Mutating a nanobody against a SiaC family protein

The target was a SiaC family regulatory phosphoprotein domain-containing protein from Cytophagales.

Target sequence: MTQSFVSYPGPAYPQVAIDLNASNFTLQGDSFMLLADEFYGQLTQKLRTLLNSPQLKPPLHCHFDLDYYDTKSFKCIYNILSMLQGSGKKIEVHWKIHFQDYASLETAIDLQGDFPGLNFVFD

Starting nanobody, numbered sequentially along the chain: QVQLVESGGGLVQAGGSLRLSCAASGRTFIIEVSGWFRQAPGKERESVAAILVNGGYTHYADSVKGRFTISRDNSKNTVYLQMNSLKPEDTAVYYCAANVVDPYNPWNFEDYWGQGTQVTVSS

Backbone model:
């Protein structure tokens, strides 16, 4: 079954796409919405459902194609990465790097070090 | 501990303009994201605009793009919503909100909301 979930309406929400048949999750755009806990809480539950589907064909490809995000969004994403690692499933994390921004590269390297159970691919 | 106070609402004819202000005060804090929401009678609250304070990146609801501008004055801890070309459908209570980071405990995030200011656009 293939499903694509469009992002929640509102300023500064990223687009969300989940495709079970392709074993793919994408979070794309900017993330500095004020109701970050609500949005990412709902996203976490959708991802738990995906991880528990018998139709899932590992590895699950998780694309974090983010441009601008605030600290609260980053913490929410960090917690999602922790949940993905704790699932025991084969996960491939595609993390967008802004090569002209040393903080962006440093963040990606730090995440890879914090989550050795996830297979990071930097874009 | 942090208080957000809106001002600048009122009654205006269609085609007119208003500028809303949201002043933040309280203990030492860092505002990372500010935004404006509105709620018309019988409708759910909707996000209107958001600003990522670092870098000045902004997003707007489609219904207000090109007419509304969010901005900030960091020296006054104040966020503004300039509303031009107002329409009767812009009539609502406007709320400001902010994500606040405690600089001495950066993993502690708090969301604050103002009490709201009425904007009424007559035809």
């Amino acid at each position: 079954m293939t499903q694509s979930f469009v992002s929640y309406p509102g300023p500064a929400y990223p687009q969300v796409a989940i495709d079970l048949n392709a074993s793919n999750f994408t979070l794309q755009g900017d993330s500095f919405m004020l109701l970050a806990d609500e949005f990412y809480g709902q996203l976490t539950q959708k991802l738990r459902t995906l991880l528990n589907s018998p139709q899932l064909k590992p590895p699950l490809h998780c694309h974090f194609d983010l441009d601008y995000y605030d600290t609260k969004s980053f913490k929410c994403i960090y917690n999602i990465l922790s949940m993905l690692q704790g699932s025991g499933k084969k996960i491939e994390v595609h993390w967008k790097i802004h090569f002209q921004d040393y903080a962006s590269l440093e963040t990606a390297i730090d995440l890879q070090g914090d989550f050795p159970g996830l297979n990071f691919v930097f874009d | 501990q942090v208080q957000l106070v809106e001002s600048g609402g009122g009654l205006v004819q269609a085609g007119g303009s208003l500028r809303l202000s949201c002043a933040a005060s309280g203990r030492t804090f860092i505002i990372e994201v500010s935004g404006w929401f509105r709620q018309a009678p019988g409708k759910e609250r909707e996000s209107v605009a958001a600003i990522l304070v670092n870098g000045g990146y902004t997003h707007y609801a489609d219904s207000v793009k090109g007419r509304f501008t969010i901005s900030r004055d960091n020296s006054k801890n104040t966020v503004y919503l300039q509303m031009n070309s107002l329409k009767p459908e812009d009539t609502a209570v406007y709320y400001c909100a902010a994500n606040v980071v405690d600089p001495y405990n950066p993993w502690n995030f708090e969301d604050y909301w103002g009490q709201g200011t009425q904007v009424t656009v007559s035809s």

All structures and binding effects described here were predicted by computation, and none should be taken as a laboratory result.

The first step was p.Tyr57Val in the nanobody's CDR2, where the tyrosine lay against the target's loop residues Phe32 and Tyr68. The variant ranked better and became the working design. Valine kept both partners, and binder Leu52 now reached Tyr68 too. A smaller side chain may have let CDR2 settle more closely against these rings.

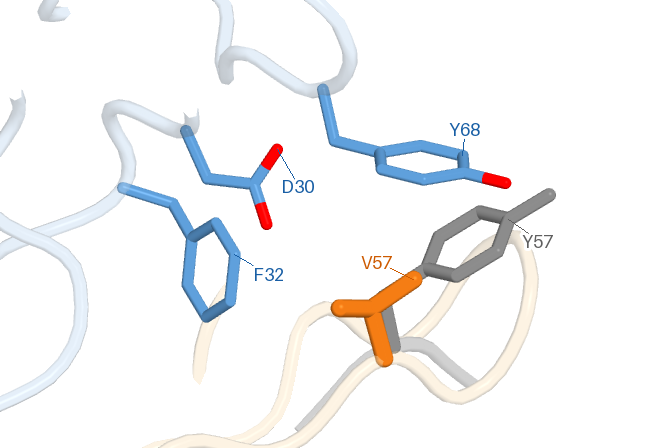
The p.Tyr57Val site near target Asp30, Phe32 and Tyr68, with the old side chain gray, the new one orange and target residues blue. Each close-up shows one of several predicted models, with close polar atoms joined by dashes; only those that persist from model to model count as bonds in the text.

Next came p.Val57Ile/p.Asp111Asn. Val57 rested on target Phe32 and Tyr68, while Asp111 in CDR3 formed a salt bridge with target Lys72. The ranking hardly moved, and the working design was retained. Isoleucine met the same rings, and asparagine hydrogen-bonded to Lys72 and the backbone of target Leu34, perhaps making up for the lost salt bridge.

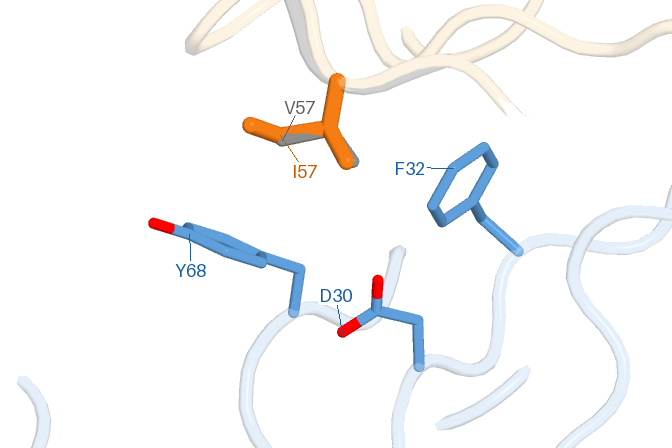
The p.Val57Ile site with target Asp30, Phe32 and Tyr68.

The mutation p.Ile51Tyr replaced a CDR2 residue that only grazed target Phe32. It ranked about the same and was not kept. Tyrosine was just as marginal a contact, so its larger ring apparently added no useful surface.

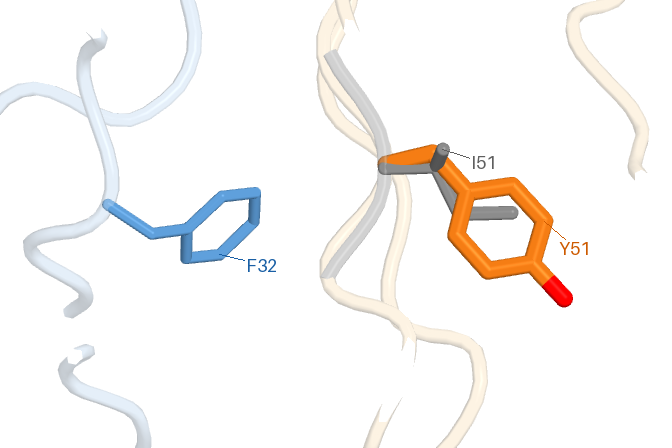
The p.Ile51Tyr site with target Phe32.

In CDR3, p.Val101Pro altered a residue in faint contact with the target's helical Thr71. The ranking was essentially unchanged, and valine stayed. Proline had no persistent target contact, and binder Leu52 shifted from target Tyr68 to Asp70. Position 101 seemed to contribute little directly.

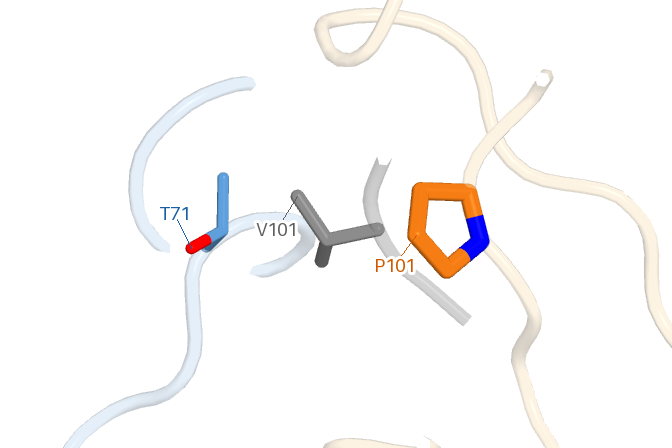
The p.Val101Pro site with target Thr71.

The step p.Val33Ile/p.Val101Leu enlarged both Val33 in CDR1, which nestled against target Phe32, Leu34 and Asp70, and Val101, at the fringe of target Thr71. This variant ranked far worse and was discarded. No reliable binding arrangement was predicted. Crowding at the closely surrounded position 33 was a plausible cause, although the two mutations were not tested separately.

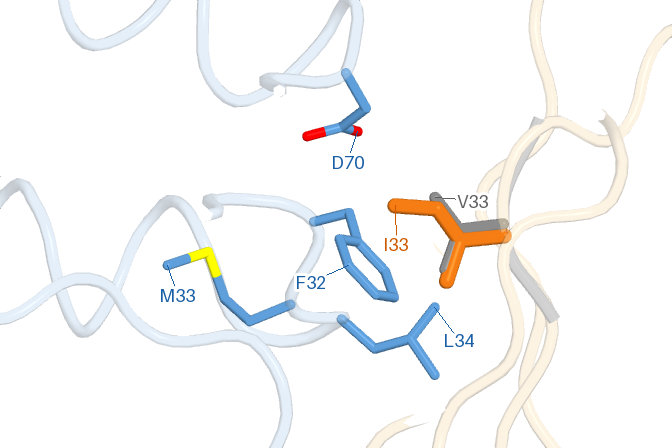
The p.Val33Ile site with target Phe32, Met33, Leu34 and Asp70.

With p.Val57Lys/p.Phe109Val, the residues replaced were the valine on target Phe32 and Tyr68 and a CDR3 phenylalanine lying against Lys72 and Lys75 of the target helix. The pair ranked level with the working design and was set aside. Lys57 kept Phe32 but exchanged Tyr68 for a salt bridge to target Asp30. Val109 touched Thr71 and Lys72, and the backbone of binder Trp107 hydrogen-bonded to Lys75. Gains and losses may have balanced.

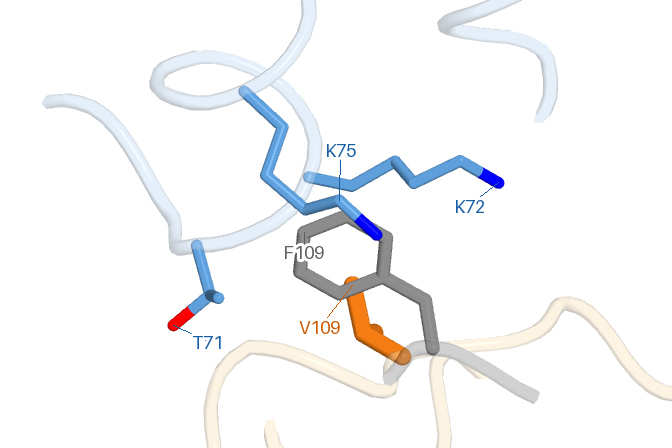
The p.Phe109Val site with target Thr71, Lys72 and Lys75.

Both mutations of p.Ala97Pro/p.Asn99Arg lay in CDR3. Ala97 touched target Leu34, and Asn99 hydrogen-bonded to target Asp70 while leaning on Lys72. The result ranked far worse and was dropped. The nanobody adopted a different pose, with Pro97 on target Pro11 and Arg99 against Tyr13, hydrogen-bonded to the backbone of Tyr8. Proline may have distorted the base of CDR3, but this step could not apportion the blame.

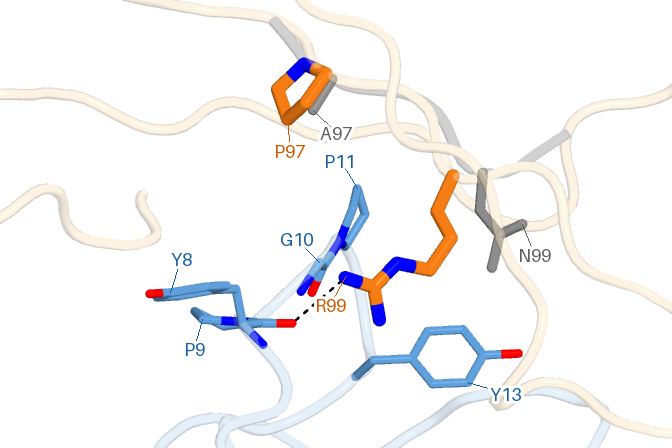
The p.Ala97Pro/p.Asn99Arg sites with target Tyr8, Pro9, Gly10, Pro11 and Tyr13, the earlier binder superposed on the variant's pose.

The combination p.Gly35Arg/p.Leu52Ile changed a CDR1 glycine that skimmed target Leu34 and the CDR2 leucine on target Phe32 and Tyr68. It too ranked far worse and was rejected. The prediction found no convincing placement for the nanobody. A long, charged arginine may not have fitted where glycine lay near Leu34, though isoleucine's different branching could also have disturbed the aromatic packing.

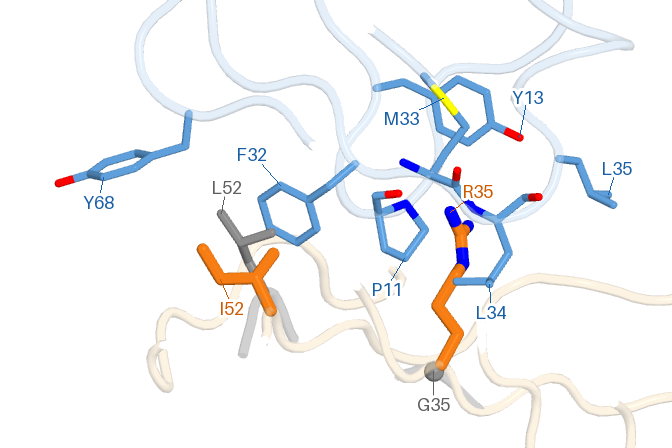
The p.Gly35Arg/p.Leu52Ile sites, superposed on the earlier design's pose, with target Pro11, Tyr13, Phe32, Met33, Leu34, Leu35 and Tyr68.

On its own, p.Phe109Leu replaced the ring that rested on target Lys72 and Lys75. The ranking showed no real difference, so phenylalanine remained. Leucine covered both lysines as well as Thr71, suggesting that an aliphatic side chain could serve as well as a ring against their hydrocarbon stems.

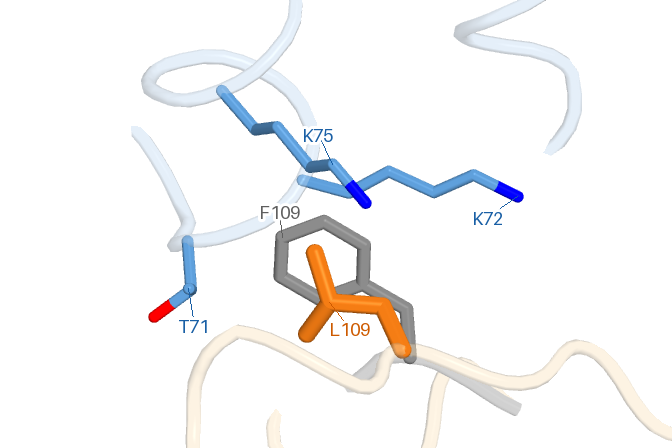
The p.Phe109Leu site with target Thr71, Lys72 and Lys75.

The step p.Val33Lys/p.Ile51Thr revisited the valine among target Phe32, Leu34 and Asp70, along with the isoleucine at the edge of Phe32. The variant ranked far worse and went no further. It yielded no dependable pose. Lysine could in principle have paired with Asp70, but may have been too long for the space. Loss of hydrophobic support within the nanobody at position 51 was another possibility.

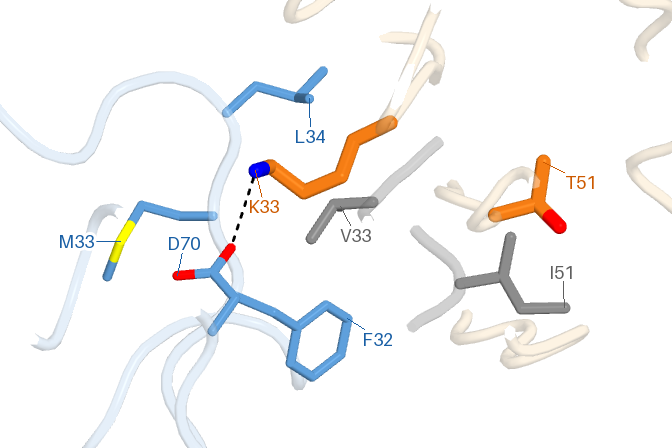
The p.Val33Lys/p.Ile51Thr sites with target Phe32, Met33, Leu34 and Asp70.

In p.Asn99Val/p.Phe109Val, valines replaced the asparagine that contacted target Asp70 and Lys72 and the phenylalanine on Lys72 and Lys75. The two designs ranked about equally, and neither mutation was adopted. Val99 only brushed Met33, Leu34, Asp70 and Lys72. Val109 met Thr71 and Lys72, and the backbone of binder Trp107 again bonded to Lys75. Binder Glu32 lost its packing on Asp70, as did binder Ala61 on target Pro11. The contacts did not explain why these losses cost so little.

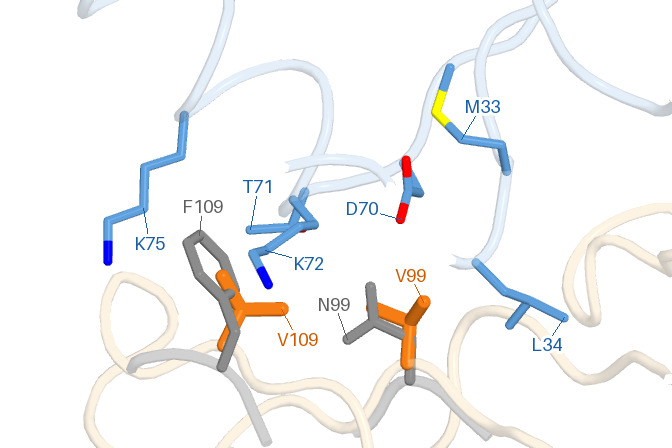
The p.Asn99Val/p.Phe109Val sites with target Met33, Leu34, Asp70, Thr71, Lys72 and Lys75.

Then came p.Val33Thr/p.Asn99Arg. Val33 packed against target Phe32, Leu34 and Asp70, and Asn99 hydrogen-bonded to that same aspartate beside Lys72. This pair ranked better, and both mutations entered the working design. Threonine, close to valine in size, kept Phe32 and hydrogen-bonded to Asp70. Arginine formed a salt bridge with Asp70, bonded to the backbone of target Met33 and Leu34, and lay along Leu34 and Lys72. This polar network apparently outweighed the loss of the salt bridge between binder Asp111 and Lys72, though neither mutation could be credited alone. Arginine's fit here also pointed to Pro97 as the likelier cause of the earlier change in pose.

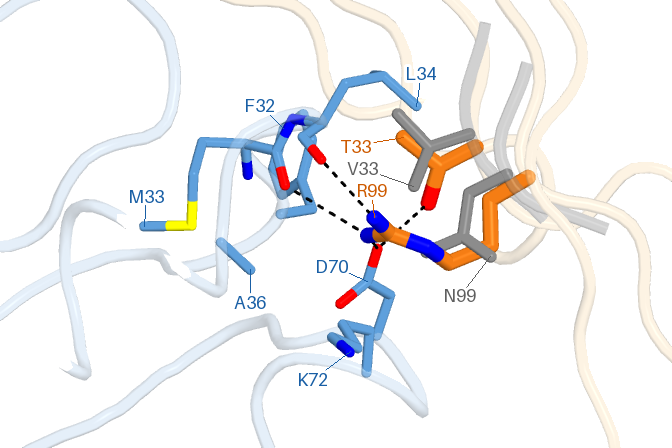
The p.Val33Thr/p.Asn99Arg sites with target Phe32, Met33, Leu34, Ala36, Asp70 and Lys72.

The step p.Ser34Val/p.Leu52Gly involved a CDR1 serine barely within reach of target Leu34 and the leucine now spanning target Phe32, Tyr68 and Asp70. It ranked worse and was not carried forward. Val34 had no lasting target contact, Gly52 merely skirted the two rings, and binder Phe37 lost target Leu35. Binder Thr33 gained packing on Leu34, while Val53 and His59 gained backbone-mediated hydrogen bonds to target Tyr68 and Ala12, respectively. These evidently did not compensate, and the gap left by leucine was the likeliest cost.

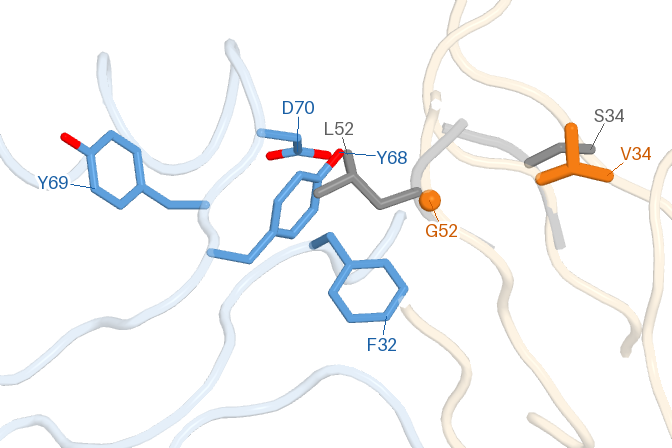
The p.Ser34Val/p.Leu52Gly sites with target Phe32, Tyr68, Tyr69 and Asp70.

In p.Gly55Ala/p.Pro106Arg, the CDR2 glycine had no regular target partner, and the CDR3 proline only glanced off target Thr71. The variant ranked better and took over as the working design. Alanine's methyl group reached target Tyr68, while Arg106 remained as peripheral as proline had been. The added packing offered the more visible explanation, but an effect of arginine on loop shape or charge could not be excluded.

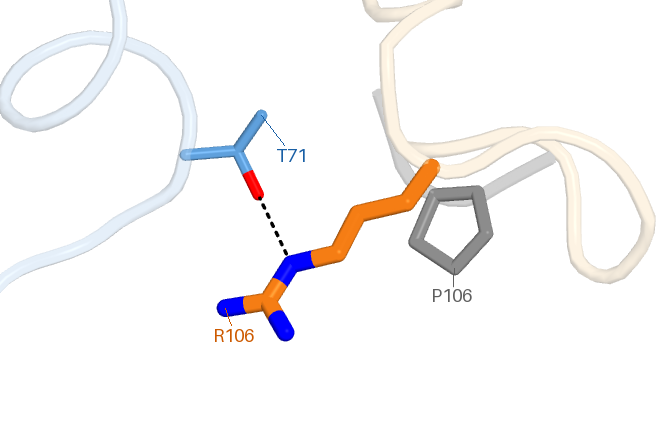
The p.Pro106Arg site with target Thr71.

The mutation p.Arg99Pro removed the side chain that paired with target Asp70, bonded to the backbone of Met33 and Leu34, and lay along Leu34 and Lys72. The design ranked worse, and arginine was retained. Proline touched only Lys72, and binder Ala97 lost Leu34. Binder Trp107 gained target Tyr78, and Asp111 recovered its salt bridge to Lys72 but also sat near the like-charged target Asp37. Losing arginine's polar network probably explained the decline, perhaps compounded by proline's constraint on the backbone.

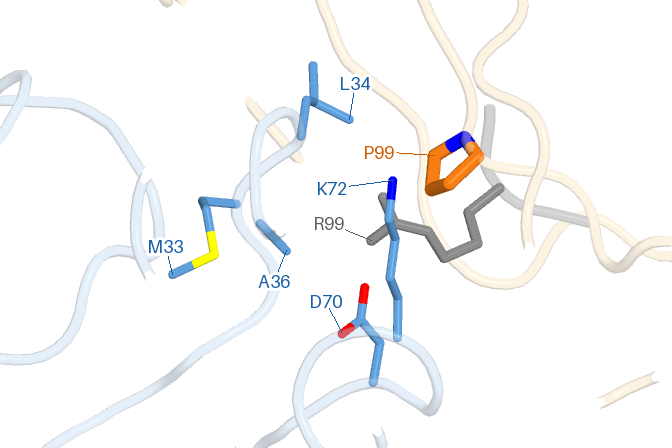
The p.Arg99Pro site with target Met33, Leu34, Ala36, Asp70 and Lys72.

The best design overall carried p.Val33Thr/p.Gly55Ala/p.Tyr57Val/p.Asn99Arg/p.Pro106Arg. It ranked far better than the starting nanobody, and its interface was predicted with confidence.

Final sequence: QVQLVESGGGLVQAGGSLRLSCAASGRTFIIETSGWFRQAPGKERESVAAILVNAGVTHYADSVKGRFTISRDNSKNTVYLQMNSLKPEDTAVYYCAARVVDPYNRWNFEDYWGQGTQVTVSS

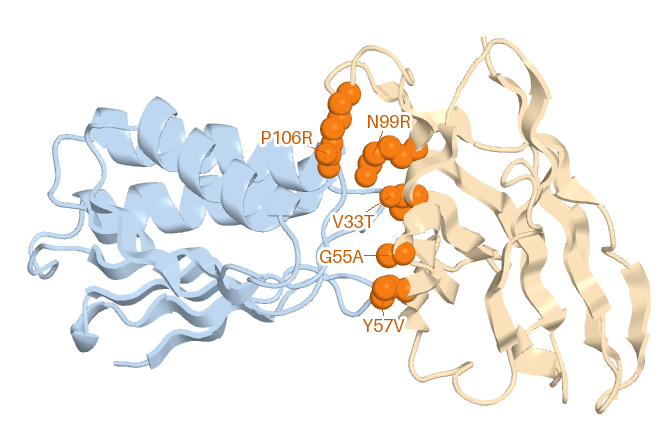
The whole final complex, with the target pale blue, the binder pale orange and side chains that differ from the start shown as orange spheres.

The predictions favored compact, nonpolar side chains against the target's Phe32 and Tyr68, supplied by binder Ala50, Leu52, Ala55 and Val57. At target Asp70 they favored a small hydrogen-bond donor at binder position 33 together with an arginine at 99 that also reached the backbone of Met33 and Leu34. Against the helix bearing Thr71, Lys72 and Lys75, position 109 accepted several hydrophobic residues, with Trp107 alongside on Phe74 and Lys75.

Other modelled contacts came from binder residues that were never varied. Glu32 hydrogen-bonded to target Thr71 despite lying near the like-charged Asp70, His59 bonded to Asp30 and lay against Pro11, Ala12 and Phe32, and framework Phe37, Ser47 and Trp113 covered Leu34, Pro11 and Leu35, respectively.

The predictions disfavored proline at binder position 99. They also disfavored variants with larger residues at 33 or 35, proline at 97, or isoleucine or glycine at 52, although each of those was seen only alongside another mutation.